Engineer: How does an antibody grip a surface where exposed hydrophobic side chains lie among arginines, lysines and acids? That is the problem posed by this site on a PilZ domain-containing protein from Brevundimonas.

The target sequence is: MSIERRLEPRSAIEGRALIVAPAVEHTCRLIDQSRSGLRIRLDRSVSLPREGFIVDLPTGIATPVQIVWQKGMEAGLKRTGEGATLRGLVPSRLIAVRDAWQRAGGR

The starting antibody Fv is: VH: QITLKESGPTLVKPTQTLTLTCTFSGFSLSTIDVDVSWIRQPPGKALEWLASIGYDDDGSNNPSLKSRLTVTKDTSKNQVVLTMTNMDPVDTATYYCARGLFDPTVAGGFDIWGQGTLVTVSS VL: DIQMTQSPSSLSTSVGDRVTITCRASQDIDSAFAWYQQKPGKAPKLLIYAADNLQSGVASRFSGSGSGTDFTFTISSLQPEDVATYFCQQVYQYPYTFGQGTKLEIK

Folding the sequences together gives this model.
């Protein structure tokens, strides 16, 4: 296997998530991660905005992200801030994100 | 050492189907960050991306050519195959296969290229 | 599709001179961007990836900068072996697209 690594160590992950932005609410799978970013796979090809949130469905942690690349049904995301819980009271900027998480079955 | 090599016919007639094979060694198509792409260059002109396939079996095609292109892989043979239907003289070009690496925060460029194979489409 | 507009289309200058080539993307592509060198009859050679990262084995006189839509490639001191055509490329999303090239010659 090639080991030409360019930046950070990688770890494989498996998880259900939601990508959320204005006019965007799609489930996806988390495929792998690094310290600064995530790779996701959607179940269909969609146009992703430059910025949004990735929500880990089981935990309800929403992390702000920027899309660095998208190809086919995969995208690379850069984390742009710390994750925040959607449980309980949330800042007004996260209300729509929590609503999306709850629609996807979050509690 | 990582290598890619294109193989297939160098002369095809209009309307025929082109099949090109990229044979590689020294890396795995199962590596999650790998992108193997077909890229062509008409003589004296710019490069044009045709299709890609990565660690999964789903390929992606250039929309301008999408009904004409199929990209597949055979991991057991270390091969990626491009099929292009209904060839026309404007498709005369050097066809390259190339590898790119994409991690979550860095889209790498195509760092390993085959030497290319010139395909001439003429009657 | 994301169009890459490269400038100039050709450039003739002297050994030792500083060379600057620019490339503009028709939309924000973050840093999903690469520079290639191509000599006649040869495959492209990757020089710069992710806008400003020097590929292993590439001479330090080559550099890249930029993010978003405007990208710059620089040769700090032109050498005779740098006579080639240079291409930019976006790898943000499919279809990947290339600039039309800059032919670099020595006076």

Analyst: Every structure and binding outcome here comes from computation, not experiment. H: and L: mark the antibody's heavy and light chains, and target residues have no prefix. Numbering is sequential along each chain.

Engineer: The first step is Y to V at position L:92, in CDR-L3. The tyrosine lies against I67, V68 and W69, with a backbone hydrogen bond to Q70. What happens?

Analyst: The variant is expected to be a weaker binder, so the start remains the best design so far. No reliable pose emerges, but valine is probably too short to cover that hydrophobic strand.

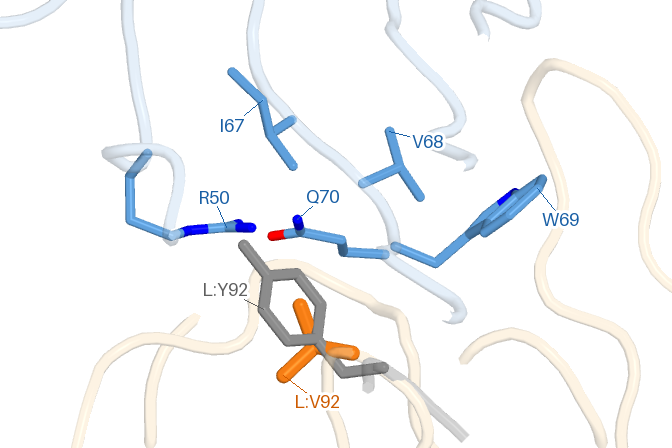
Y to V at position L:92, with the old side chain gray, the new one orange and target residues, including I67, V68 and W69, blue. The close-ups each come from a single predicted structure, whose polar contacts are dashed; a bond that most other predictions lack is treated as absent in the text.

Engineer: What about S to Y at position H:60, in CDR-H2? The serine only grazes G72.

Analyst: This is expected to be a stronger binder and becomes the best design so far. Tyrosine rests against G72, plausibly because glycine leaves the loop backbone open to a flat ring.

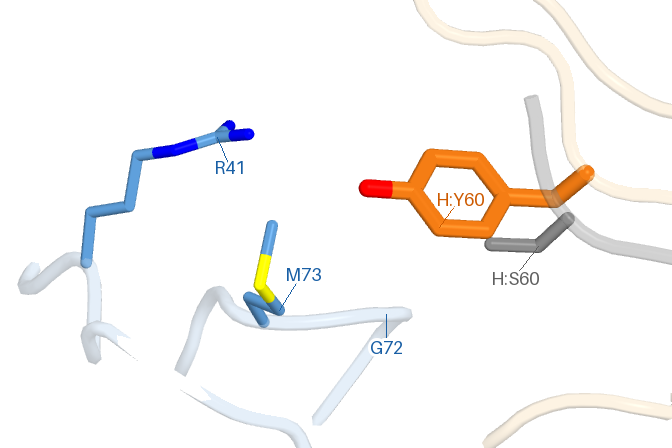
S to Y at position H:60, near R41, G72 and M73.

Engineer: Next come V to W at position H:34, Y to H at H:60, D to Y at L:30 and A to F at L:32. H:V34 has no steady contact, H:Y60 meets G72, L:D30 touches V68 and pairs with R50, and L:A32 brushes V68 and W69.

Analyst: Expect a far weaker binder, so none is kept. Its placement is uncertain. The added rings may cause crowding, but no single mutation can be blamed.

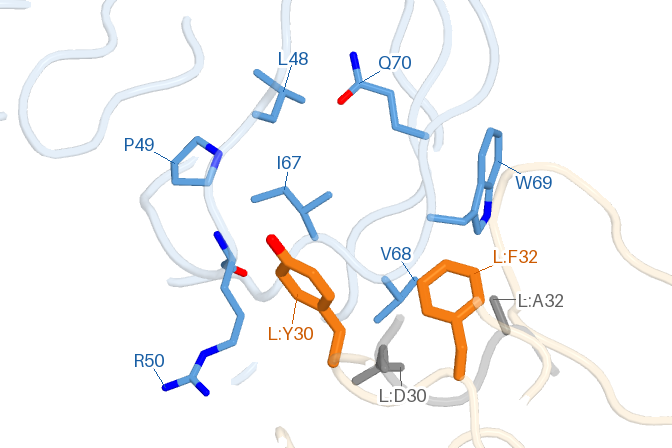
D to Y at position L:30 and A to F at L:32, near R50, V68 and W69.

Engineer: And D to T at position L:28? This CDR-L1 aspartate forms a salt bridge with R50.

Analyst: It is expected to be a far weaker binder, and aspartate stays. There is no dependable structure, though losing the charge opposite R50 is a likely cause.

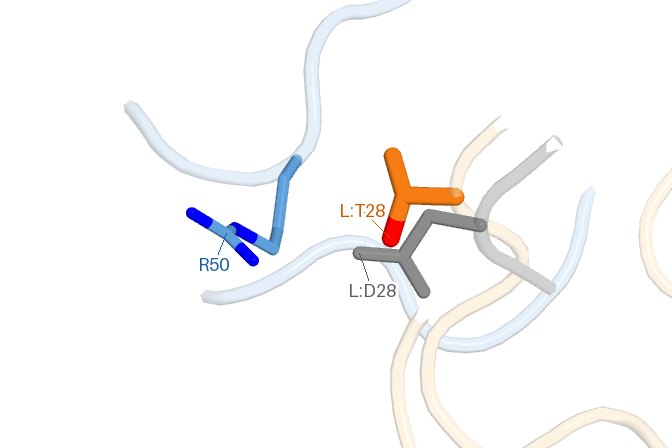
D to T at position L:28, near R50.

Engineer: Consider G to A at position H:59, Y to S at H:60, A to Y at H:107 and D to F at L:30. H:G59 lacks steady contacts, H:Y60 meets G72, H:A107 meets W69, and L:D30 engages R50 and V68.

Analyst: The prediction is a far weaker binder, which is dropped. Its pose is unresolved. Undoing the earlier tyrosine probably hurts, and the new rings may not fit.

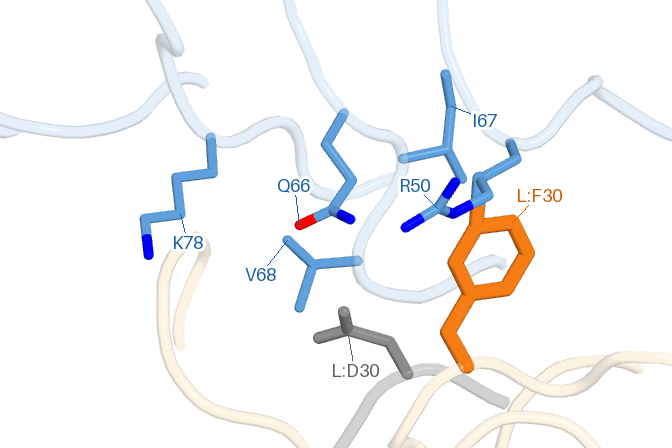
D to F at position L:30, near R50, I67 and V68.

Engineer: What of T to Y at position H:105, where CDR-H3 touches S36 and K78?

Analyst: That is expected to be a weaker binder, so threonine remains. Tyrosine keeps both neighbours and reaches the target's L7, but L:D30 stops packing against R50. Accommodating the ring may shift the antibody.

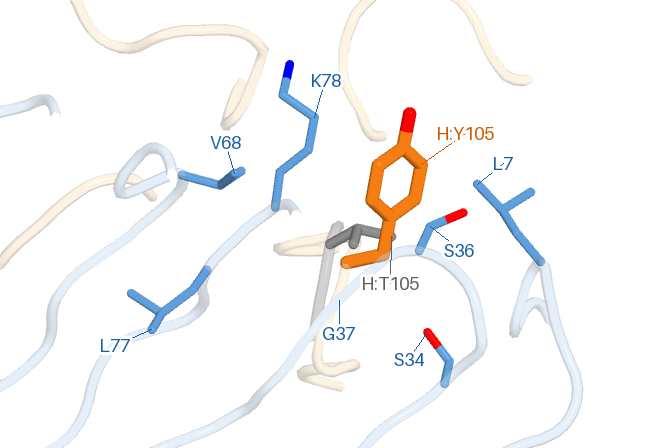
T to Y at position H:105, near the target's L7, S36 and K78.

Engineer: Now take D to W at position H:33 and V to I at H:34, in CDR-H1. The aspartate forms salt bridges with R6 and R10, while the valine has no lasting contact.

Analyst: The pair is expected to give a far weaker binder and is discarded. No pose is trustworthy. Removing an acid from between arginines seems the likelier cause, though neither mutation is isolated.

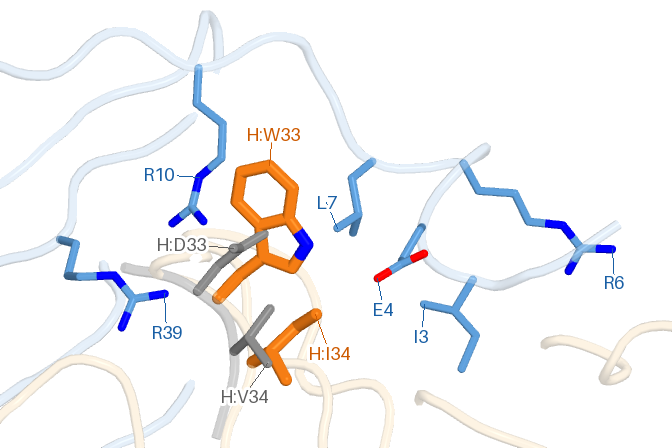
D to W at position H:33 and V to I at H:34, near R6, R10 and R39.

Engineer: Another step combines P to V at position H:104, D to I at H:111, I to L at H:112 and Y to L at L:92. The proline sits against R10, Q33, G37 and L38, bonding to the backbone of target L77. H:D111 pairs with R5, H:I112 has no steady partner, and L:Y92 spans I67 to Q70.

Analyst: This is expected to be a far weaker binder and is set aside. Its contacts cannot be assigned. Losing the tyrosine ring probably contributes, as in the first step.

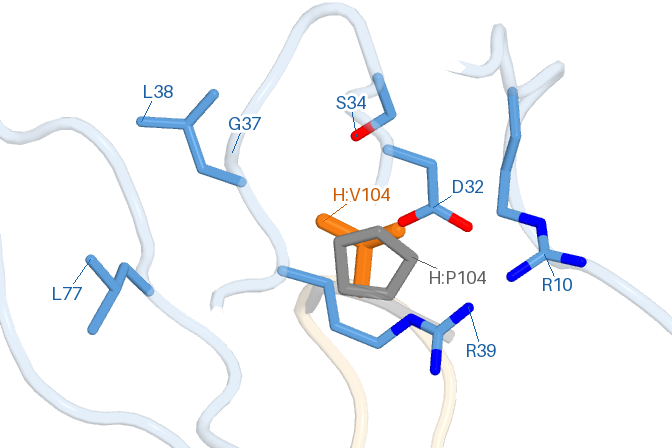
P to V at position H:104, near the target's R10, G37, L38 and L77.

Engineer: How about V to I at position H:36, G to V at H:108, D to S at L:30 and V to I at L:91? H:V36 has no steady contact, the H:G108 backbone bonds to R5, L:D30 engages R50 and V68, and L:V91 skims W69.

Analyst: Together they are expected to make a stronger binder, and all carry forward. H:I36 still lacks contacts, H:V108 grazes R5, L:S30 brushes R50 and Q66 to V68, and L:I91 skims W69. The salt bridges from L:30 and H:D111 disappear, as does H:D103's packing against R6, so the contacts do not explain the gain.

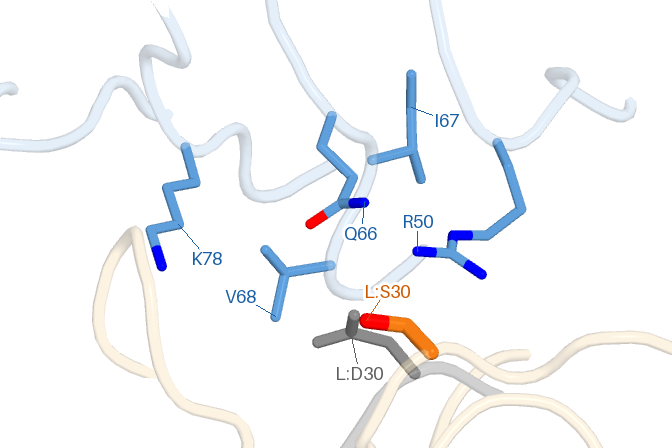
D to S at position L:30, near R50, Q66, I67 and V68.

Engineer: What does T to N at position H:31 do? The threonine makes no consistent target contact.

Analyst: Predicted binding is about the same, so threonine stays. Asparagine just reaches I3. H:D33 gains a salt bridge to R39 but nears the like-charged D32, and some packing against D32 and R10 goes. These effects may cancel.

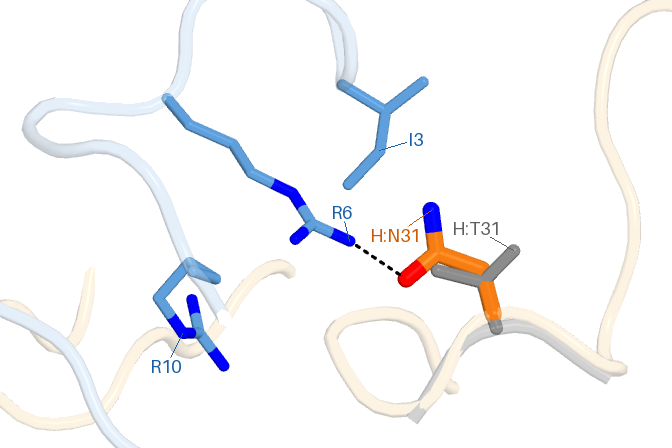
T to N at position H:31, near I3, R6 and R10.

Engineer: And P to Y at position H:104? The proline contacts the target's R10, G37 and L38, with its backbone bond to L77.

Analyst: It is expected to be a weaker binder, and proline is retained. Tyrosine adds Q33 and S34 but loses the backbone bond, while H:I32 and H:D33 lose packing. Proline may hold a loop shape that other residues cannot.

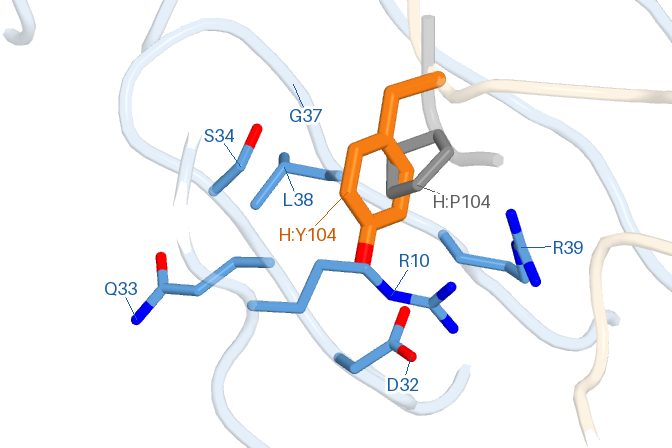
P to Y at position H:104, near R10, Q33, S34 and G37.

Engineer: Suppose Y goes to E at position L:92, where the ring still covers I67, V68 and W69.

Analyst: The result is expected to be a far weaker binder, so tyrosine stays. No clear pose is available. Like valine and leucine, glutamate lacks the ring, and burying its charge probably adds a cost.

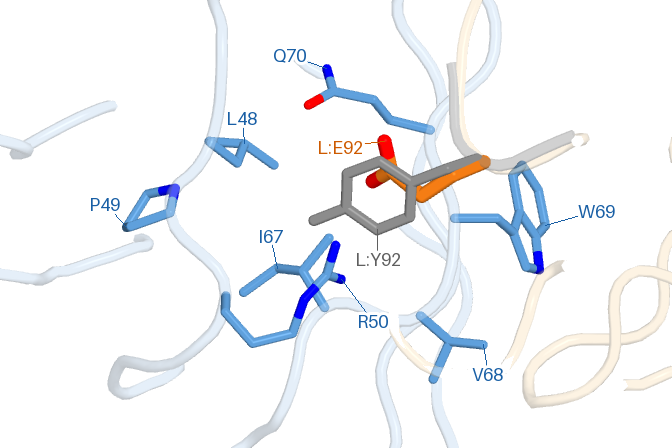
Y to E at position L:92, near I67, V68, W69 and Q70.

Engineer: What about A to L at position L:32? The alanine only brushes V68.

Analyst: A far weaker binder is expected, and alanine remains. The geometry is uncertain, but space may be tight, which would also fit the earlier variant carrying phenylalanine.

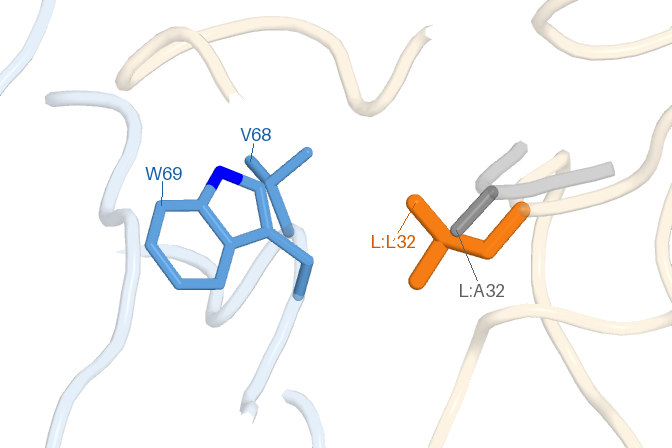
A to L at position L:32, near V68 and W69.

Engineer: Next are Y to K at position H:55 and Q to D at L:55. The tyrosine packs against and hydrogen-bonds to E74, while the glutamine grazes M1.

Analyst: This is expected to be a weaker binder, so neither is kept. L:D55 and H:D111 gain salt bridges to R5, but H:K55 finds no steady partner and H:I32 leaves D32. Losing the tyrosine's fit may outweigh the new charge pairs.

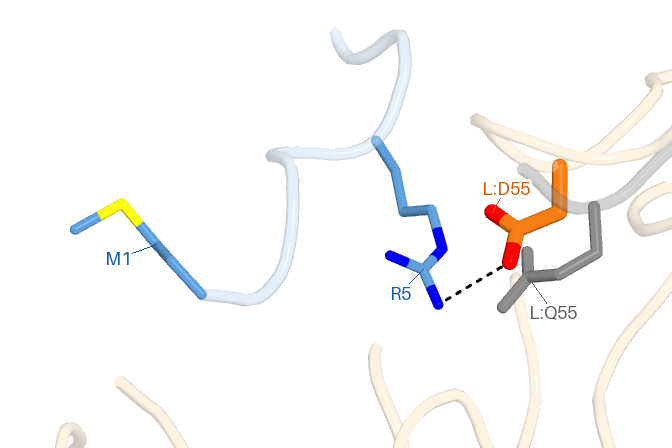
Q to D at position L:55, near M1 and R5.

Engineer: And D to N at position H:58 with V to L at H:106? The aspartate pairs with R41, and the valine touches the target's L7.

Analyst: That is expected to be a stronger binder, now the best design so far. H:N58 only grazes R41 and M73, H:Y55 gains a hydrogen bond to R41, and H:L106 stays against L7. Better hydrophobic fit or less crowding of acids in CDR-H2 could be responsible.

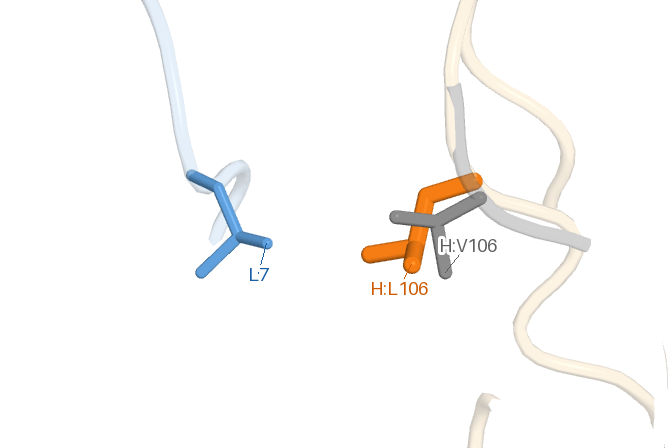
V to L at position H:106, near the target's L7.

Engineer: What follows from G to S at position H:100, a CDR-H3 residue without steady target contact?

Analyst: It is expected to be a stronger binder and is kept. Serine has no steady contact either, but L:N53 gains a hydrogen bond to R6, and L:Q93 packs against and bonds to Q70. Replacing flexible glycine may settle the loop.

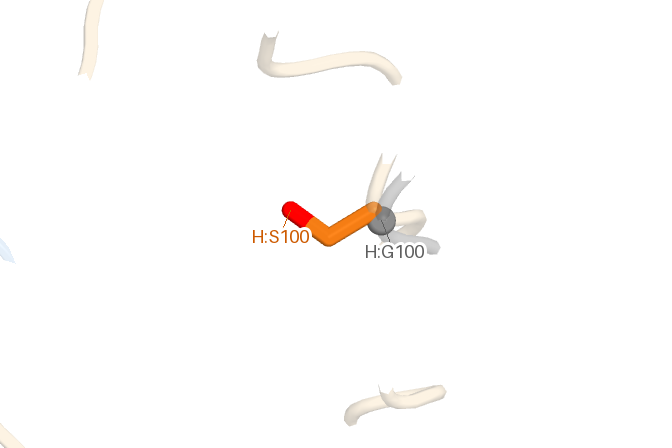
G to S at position H:100, with no target residue close enough to draw.

Engineer: Which design comes out best overall?

Analyst: That one, which is expected to be a far stronger binder than the start and has a confidently modelled interface: VH: QITLKESGPTLVKPTQTLTLTCTFSGFSLSTIDVDISWIRQPPGKALEWLASIGYDDNGYNNPSLKSRLTVTKDTSKNQVVLTMTNMDPVDTATYYCARSLFDPTLAVGFDIWGQGTLVTVSS VL: DIQMTQSPSSLSTSVGDRVTITCRASQDISSAFAWYQQKPGKAPKLLIYAADNLQSGVASRFSGSGSGTDFTFTISSLQPEDVATYFCQQIYQYPYTFGQGTKLEIK

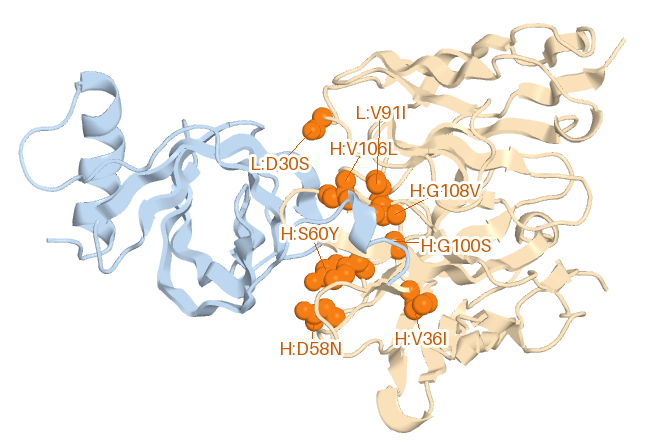
The final complex, with the target pale blue, the binder pale orange and side chains differing from the start as orange spheres.

Engineer: So what does this target want?

Analyst: The predictions favor aromatics along I67 to E74: L:Y92 over the hydrophobic strand, H:Y60 on G72 and probably H:Y55 at E74. H:F102 and L:Y94 also pack there, though neither is varied. They favor acids at L:28 facing R50 and probably H:33 facing R10, while the unvaried H:D35 and H:D56 pair with K71 and R41. CDR-H3 fares best with serine at H:100, proline at H:104 and compact threonine at H:105.

They disfavor bulk at L:32, tyrosine at H:104 or H:105, and losing the ring at L:92. Not every salt bridge is needed, since those at L:30 and H:58 vanish in combinations predicted to bind more strongly. Added contacts appear to help only when the surrounding interface still fits.